Redesigning a four-helix minibinder against a bacterial methyltransferase, mutation by mutation

The surface in question is a mixed one: greasy side chains from the target's first loop, an early helix and the edges of nearby strands, with several arginines and lysines around them. The target is a class I SAM-dependent methyltransferase from Altererythrobacter, possibly one domain of it, and the binder is a 67-residue helical minibinder. Everything here was computed, structures and outcomes alike: a model predicted each complex and scored its interface, and nothing was measured at the bench.

Target sequence: MPRLTFDSAILDVGCGEGARLEKLAKLGFANLTGIDAFLPQAREGRRPLGITLIRGKLNSHDRKNDCITMHHSLEHAPDLKALLETARARLNPGGKIFVRLPLLQDEIWAKYGADWAQVDAPRHLYLFTPEAFVSLAGRAALKCIAHGTDTLGWSLAWSETCARDIPSNNLDGTANALPLTKQEISAFEEQAKALNARDKGDQGYFVLEPA
Starting binder sequence: MDPQLSFEDVFQGVDSQTYLVPPELPEDFDSLPKEIRKLYLFKIIQESDDPAEREEARRMLAEVSAE

The predicted pose of the binder on its target:
Amino acid sequence: MPRLTFDSAILDVGCGEGARLEKLAKLGFANLTGIDAFLPQAREGRRPLGITLIRGKLNSHDRKNDCITMHHSLEHAPDLKALLETARARLNPGGKIFVRLPLLQDEIWAKYGADWAQVDAPRHLYLFTPEAFVSLAGRAALKCIAHGTDTLGWSLAWSETCARDIPSNNLDGTANALPLTKQEISAFEEQAKALNARDKGDQGYFVLEPA
Amino acid sequence: MDPQLSFEDVFQGVDSQTYLVPPELPEDFDSLPKEIRKLYLFKIIQESDDPAEREEARRMLAEVSAE
Repeated sequence: MPRLTFDSAILDVGCGEGARLEKLAKLGFANLTGIDAFLPQAREGRRPLGITLIRGKLNSHDRKNDCITMHHSLEHAPDLKALLETARARLNPGGKIFVRLPLLQDEIWAKYGADWAQVDAPRHLYLFTPEAFVSLAGRAALKCIAHGTDTLGWSLAWSETCARDIPSNNLDGTANALPLTKQEISAFEEQAKALNARDKGDQGYFVLEPA
Repeated sequence: MDPQLSFEDVFQGVDSQTYLVPPELPEDFDSLPKEIRKLYLFKIIQESDDPAEREEARRMLAEVSAE
């Protein structure tokens, strides 16, 4: 697999307010840019830790990058093929695209159905199987050179909470309060590991390069 | 020295299950499996308030990842 250096130009598409870019900066990456069509204007520009945030769509940004990432941002796009084609056009030689998105998987669907946390139908325009996504990438002249699932136990725990009709937040509004014991959460982490070992998790990742 | 990290190490690492470990290295750190050692280092990088501690953890992460 190609490797990143701390000087690699990384662009995060659908970056929100840049929380993931902040984690990358803490790892040591110095050339970080995020682009998001819904970024508040007050958040645009240079941010702490050397991050640059841009309000806009990828097709209005013509700088080349060594790595373009799309974490849970692609499934909201009205034209996925065009977005992938634009991303391909914004790669430096040897550049890669890293995509993370929810995947429709038989085992998880059989267990949770409509309670599956990643269904989120009003906000998700598409649900992909792994094969369907690889086929779509191919139509954008992108080859998938690595893929798998990296589901977190939180996704499974959230689906279980929905199946029990339990609110996902505490009454005091804290965002990290699942109504589950640490032992239950640990069990969900073990389930997630087992699913990922068979590429059956509900969070897929894909590494793409020009074909 | 330019650390080199794989795509998976970078993007799976920043979203890793760091809540499973404390924010300090155990005494037996060097004997732990590679992936567990990386998890401890990601935890320190993400949560330490000490820039020098974060810098050391990043240096160690590059070494562990190169194994």

In the starting pose, the binder's first helix lay along target residues Leu4, Phe29, Cys67, Thr69 and Phe98, with binder Phe7 and Phe11 facing them. Binder Asp15 sat near target Arg20 and Arg100. The third and fourth helices covered target Lys23, Lys26 and Leu27. Each mutant below was compared with the working design of that moment.

The first mutant was L5W + R58Q. Leu5, in the binder's first helix, shared a backbone-to-backbone hydrogen bond with target Leu4. Arg58, in the fourth helix, used its side chain to hydrogen-bond the backbone of target Lys26 and lay against target Leu27. The double mutant was inferior by the score, so the working design stayed as it was. The model gave no pose reliable enough to describe new contacts. A shorter, uncharged Gln58 may have held Lys26 less well, but the pair can't be split.

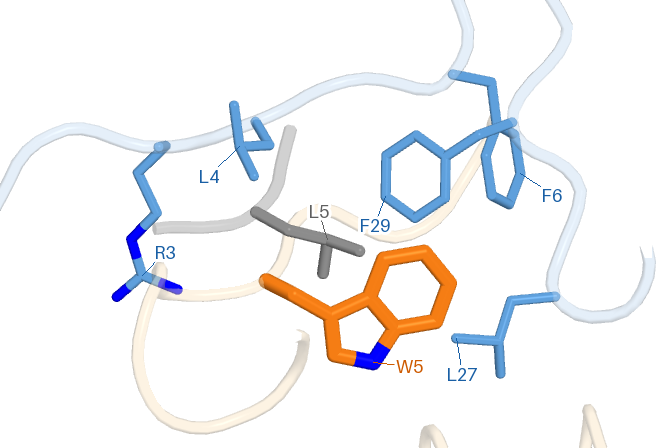
L5W in close-up, with the old side chain in gray, the new one in orange and target residues Arg3, Leu4, Phe6, Leu27 and Phe29 in blue. Dashes in these pictures mark polar contacts in a single prediction; the text counts only contacts that most of the models share.

Next came S6E + D15V. Binder Ser6 made only slight contact with target Pro2 and Arg3, whereas Asp15, in the second helix, formed salt bridges with target Arg20 and Arg100. This mutant was predicted to bind worse and was dropped. Its pose was again too uncertain to read. The likeliest reason is charge: valine cannot pair with arginine. That remains an inference, since S6E came along with it.

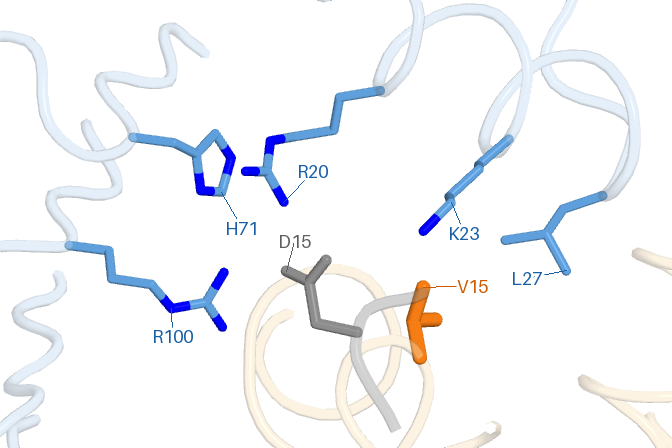
D15V in close-up, with target residues Arg20, Lys23, Leu27, His71 and Arg100.

R58F changed Arg58 alone, the residue that reached the backbone of target Lys26 and covered target Leu27. Predicted binding was weaker, and Arg58 stayed. No trustworthy pose came with the result, but phenylalanine has no polar group in its side chain to replace that hydrogen bond, which probably matters here.

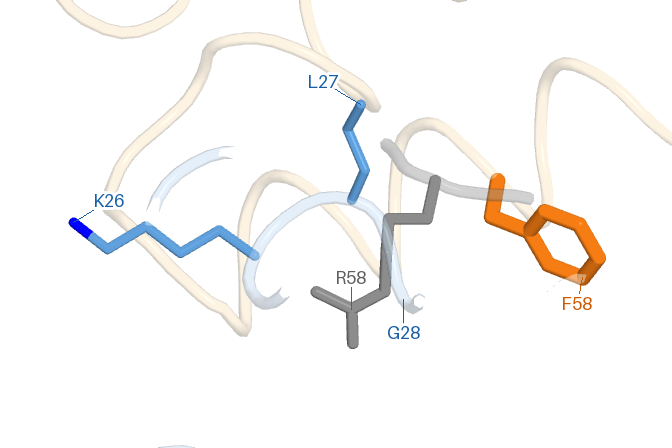
R58F laid onto the earlier design's pose, with target residues Lys26, Leu27 and Gly28.

The Q46F mutant altered the third helix. Gln46 hydrogen-bonded through its side chain to the backbone of target Lys23, rested against that lysine, and made a backbone hydrogen bond to target Lys26. The mutation was predicted to strengthen binding, so Phe46 entered the working design. The new ring lay against both Lys23 and Leu27, and the backbone bond to Lys26 survived. A plausible reading is that greasy contact with Leu27 outweighed the lost side-chain hydrogen bond. Elsewhere, binder Asp15 swapped its salt bridge with Arg20 for a hydrogen bond to target His71, while keeping the one with Arg100.

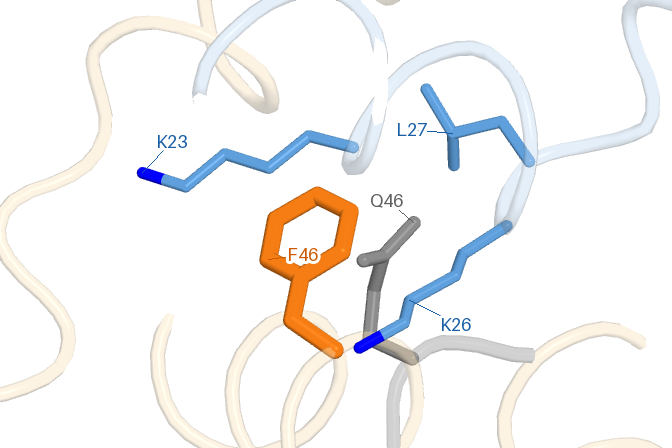
Q46F in close-up, with target residues Lys23, Lys26 and Leu27.

L5A returned to binder Leu5, which now touched target Phe29 as well as sharing its backbone hydrogen bond with target Leu4. By the score this mutant was far inferior, and Leu5 was retained. The model offered no dependable pose. Alanine is much smaller, so it probably gave up the greasy contact with Phe29.

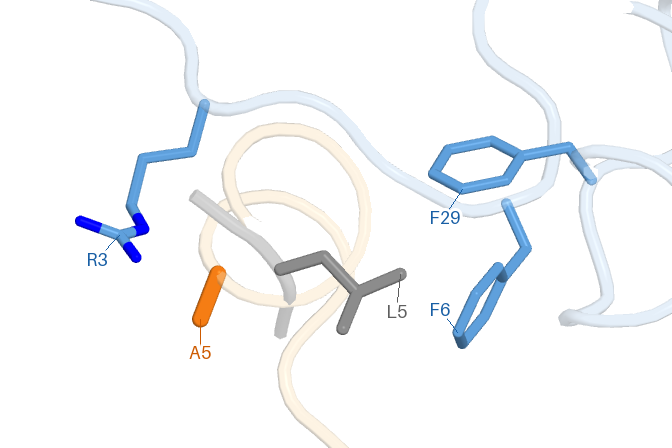
L5A in close-up, with target residues Arg3, Phe6 and Phe29.

D15G + L20Y changed two residues of the second helix. Asp15 held its hydrogen bond to target His71 and its salt bridge to target Arg100; Leu20 lay against target Trp154 and Trp158. Predicted binding was much weaker, and neither mutation was carried forward. With no clear pose, the blame can't be divided, though glycine, like the valine tried earlier, has no charge to offer the arginines.

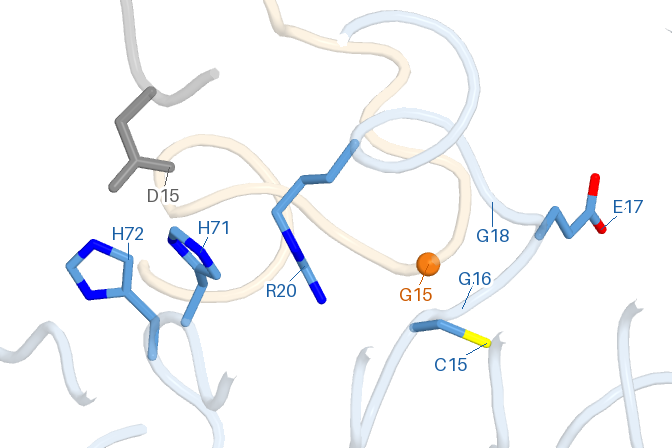
D15G laid onto the earlier design's pose, with target residues Cys15, Gly16, Glu17, Gly18, Arg20, His71 and His72.

F7L + V10L worked on the first helix. Phe7 touched target Pro2, Leu4, Cys67, Lys96, Phe98 and Val207, and Val10 touched target Leu4 and Phe29. The double mutant was predicted to bind far better, and both leucines joined the working design. Leu7 kept only Leu4 and Lys96, while Leu10 met Leu24 and Phe29. Binder Pro3 also gained contacts with target Leu4, Thr5 and Phe29, and Asp15 lost its bond to His71. The longer Leu10 may have helped by reaching Leu24, but neither mutation was tested alone, and the contacts at position 7 actually shrank.

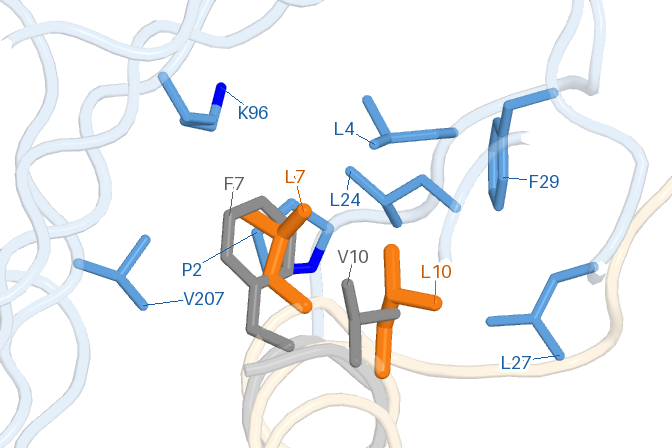
F7L and V10L in close-up, with target residues Pro2, Leu4, Leu24, Leu27, Phe29, Lys96 and Val207.

I45L was a subtle swap in the third helix, where Ile45 lay against target Lys26 and Leu27. It was far inferior by the score, so Ile45 stayed. Leu45 still met Leu27 but no longer Lys26, and binder Gln4 lost a hydrogen bond to target Arg3. The two side chains are the same size, so the difference may lie in their shape; even so, the lost contacts look small for so large a drop.

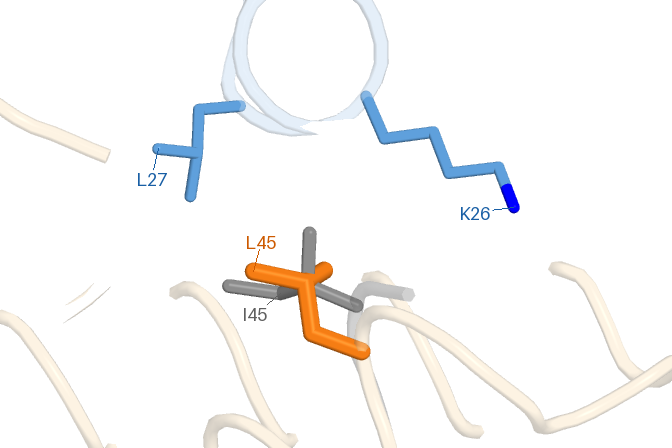
I45L in close-up, with target residues Lys26 and Leu27.

L10N + R58Q replaced the new Leu10, which touched target Leu24 and Phe29, and again Arg58, with its hydrogen bond to the backbone of Lys26. This mutant was predicted to bind much worse, leaving the working design unchanged. No firm pose was available. Polar asparagine is a poor match for a leucine and a phenylalanine, which may explain part of the loss, though R58Q could have contributed.

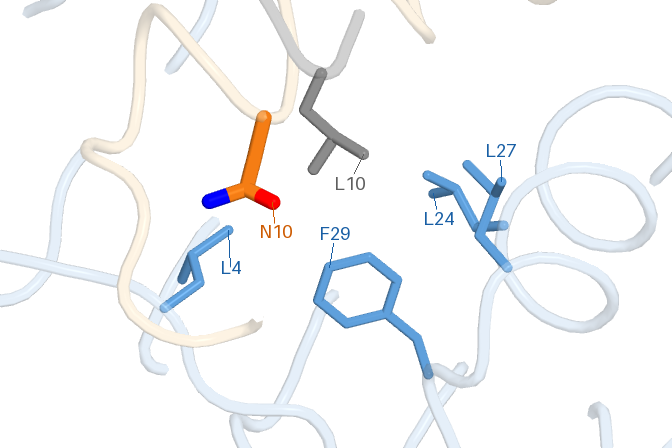
L10N in close-up, with target residues Leu4, Leu24, Leu27 and Phe29.

S48T fell in a binder loop, where Ser48 had no steady contact with the target. Predicted binding was stronger, and Thr48 was taken up. The threonine touched nothing on the target either. What changed was elsewhere: binder Arg54 now lay against target Lys26, despite their like charges, and Gln4 lost its hydrogen bond to Arg3. These contacts don't explain the gain.

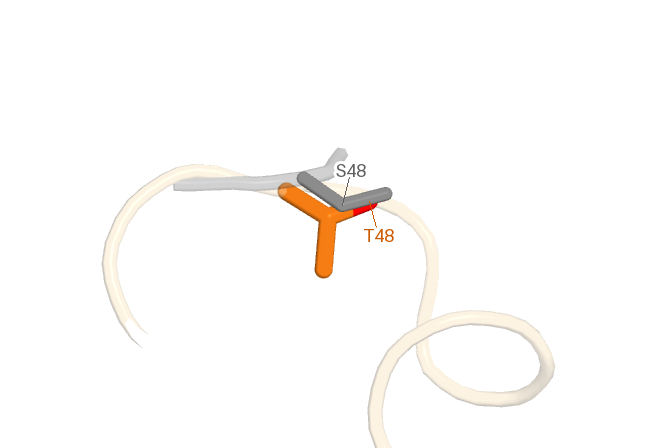
S48T in close-up, with no target residue near enough to be drawn.

L7F put phenylalanine back at position 7, this time beside Leu10. Leu7 shared a backbone-to-backbone hydrogen bond with target Pro2 and touched Pro2, Leu4 and Lys96. As a single mutation, it was predicted to weaken binding, and Leu7 remained. Yet Phe7 reached more of the target, meeting Leu4, Cys67, Lys96, Phe98 and Val207. The bond to Pro2 was gone, which might have cost something, but the contacts as a whole don't account for the result.

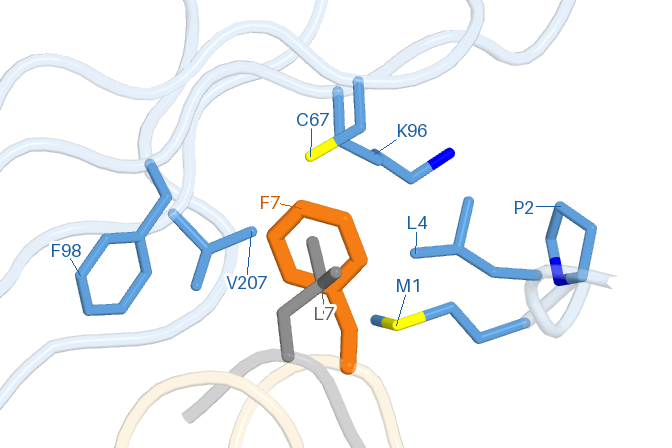
L7F in close-up, with target residues Met1, Pro2, Leu4, Cys67, Lys96, Phe98 and Val207.

L20R + F42Y paired a second-helix residue with one from the third. Leu20 only grazed target Glu189, and Phe42 lay against target Leu27. The mutant was far inferior by the score and was set aside. Its pose could not be trusted. Tyrosine would bring a polar hydroxyl to the surroundings of greasy Leu27, a possible cost, but L20R may be equally to blame.

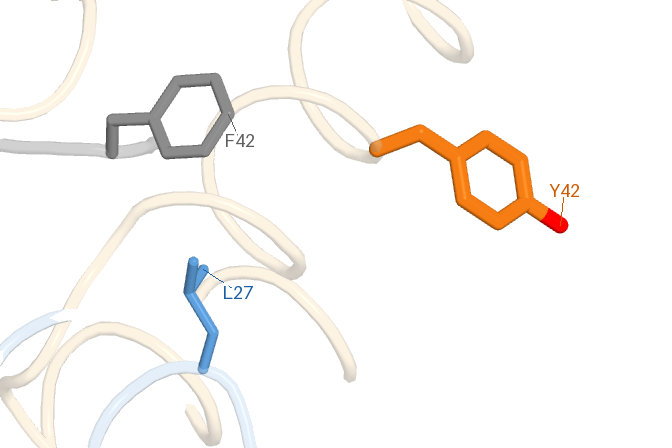
F42Y laid onto the earlier design's pose, with target residue Leu27.

P3M + F11Y both affected the first helix. Pro3 rested on target Phe6. Phe11 sat among target Leu24, Cys67, Thr69, His71 and Phe98, with a backbone hydrogen bond to Arg100. Predicted binding was far weaker, and both original residues stayed. Without a sound pose, the inference is modest: tyrosine's added hydroxyl may fit badly in this largely greasy spot, and the share due to P3M is unknown.

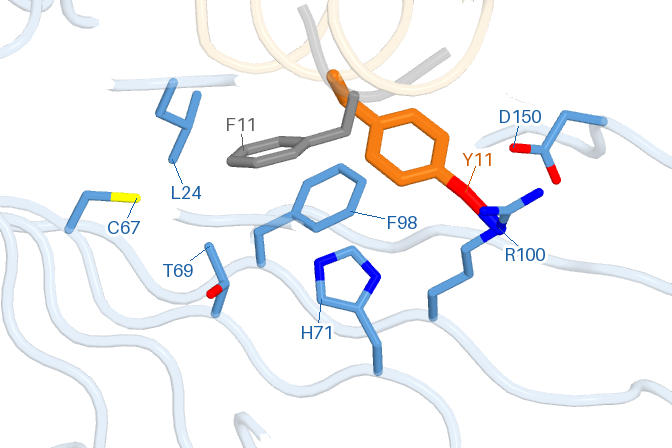
F11Y in close-up, with target residues Leu24, Cys67, Thr69, His71, Phe98, Arg100 and Asp150.

R54W replaced the fourth-helix arginine that lay against target Lys26. Removing a positive charge from beside a lysine sounds helpful, yet the mutation was predicted to weaken binding greatly, and Arg54 was kept. With no clear pose, the known contacts leave this unexplained; the bulk of tryptophan is one possible cause.

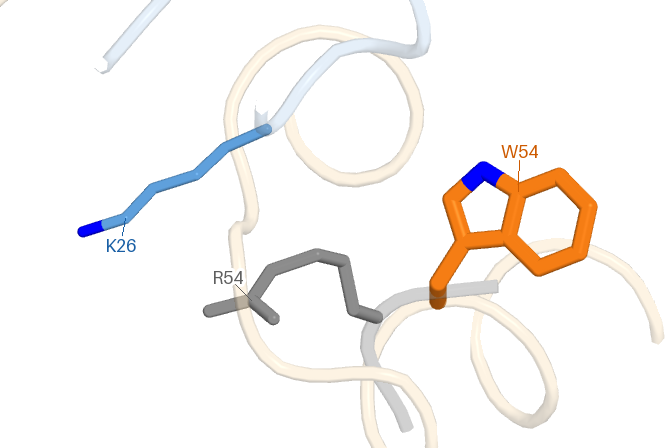
R54W laid onto the earlier design's pose, with target residue Lys26.

S6V + L7F combined a new mutation with one already tried alone. Ser6 touched target Met1, and Leu7 had its backbone bond to Pro2 and its contacts with Pro2, Leu4 and Lys96. This mutant was superior by the score, and both mutations were adopted. The binder shifted on the target. Val6 now met Leu27 and Phe29, while Phe7 met Leu4, Ile10, Leu24, Phe29, Cys67, Thr69 and Phe98. Binder Asp2 also gained a salt bridge with target Arg3, though Leu10 lost Phe29 and Phe11 lost Leu24. Since L7F alone had scored worse, the partner mattered; greasy Val6 probably helped settle the new pose.

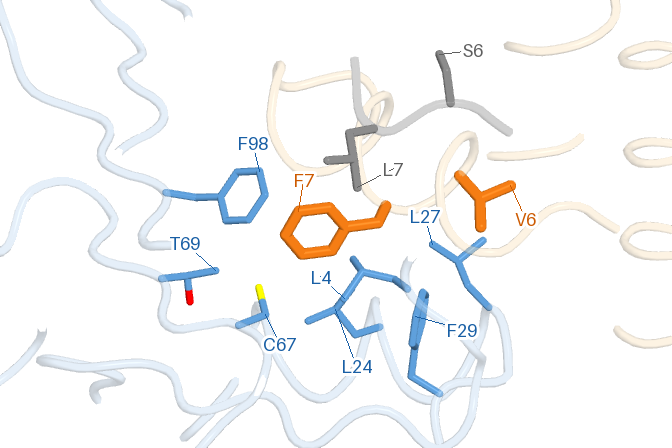
S6V and L7F, with the old binder laid onto the new pose and target residues Leu4, Leu24, Leu27, Phe29, Cys67, Thr69 and Phe98.

That mutant was the best overall, and predicted to bind far better than the starting design. It differs from the start by S6V, V10L, Q46F and S48T; position 7 ended as the phenylalanine it began with.

Final binder sequence: MDPQLVFEDLFQGVDSQTYLVPPELPEDFDSLPKEIRKLYLFKIIFETDDPAEREEARRMLAEVSAE

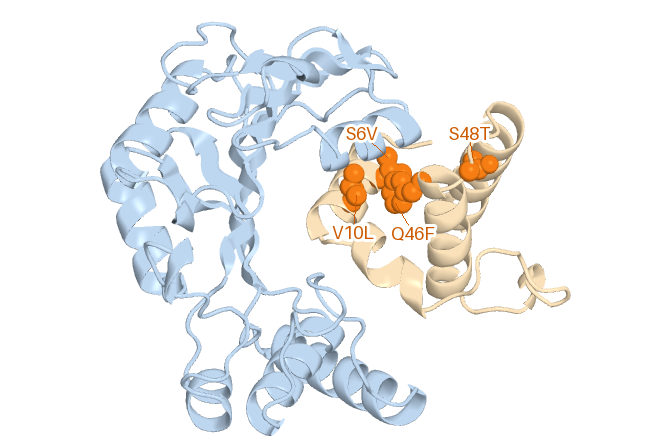
The whole final complex, with the target in pale blue, the binder in pale orange and the side chains that differ from the start as orange spheres.

So what does this target want from a binder? The predictions favor a greasy first helix against Leu4, Leu24, Leu27, Phe29, Cys67 and Phe98. Leucine at position 5 beat alanine clearly. Leucine at 10 and phenylalanine at 11 look right for the site, though the evidence came from paired mutations. Position 7 depends on its neighbors: phenylalanine scored well with Val6 but not with Ser6 once Leu10 was in place. Around Lys23, Lys26 and Leu27, phenylalanine at 46 and isoleucine at 45 are favored, and probably phenylalanine at 42. Arginine at 58 is worth keeping for its hydrogen bond to the backbone of Lys26, and arginine at 54 also outscored tryptophan. Position 15 seems to want an acid facing the target's basic residues, Arg20 and Lys23 in the final pose; both uncharged replacements scored worse, each alongside another mutation. The things to avoid are polar groups in the greasy stretch, loss of the acid at 15, and judging a mutation by its contacts alone, since L7F gained contacts and scored worse, while S48T touched nothing and scored better.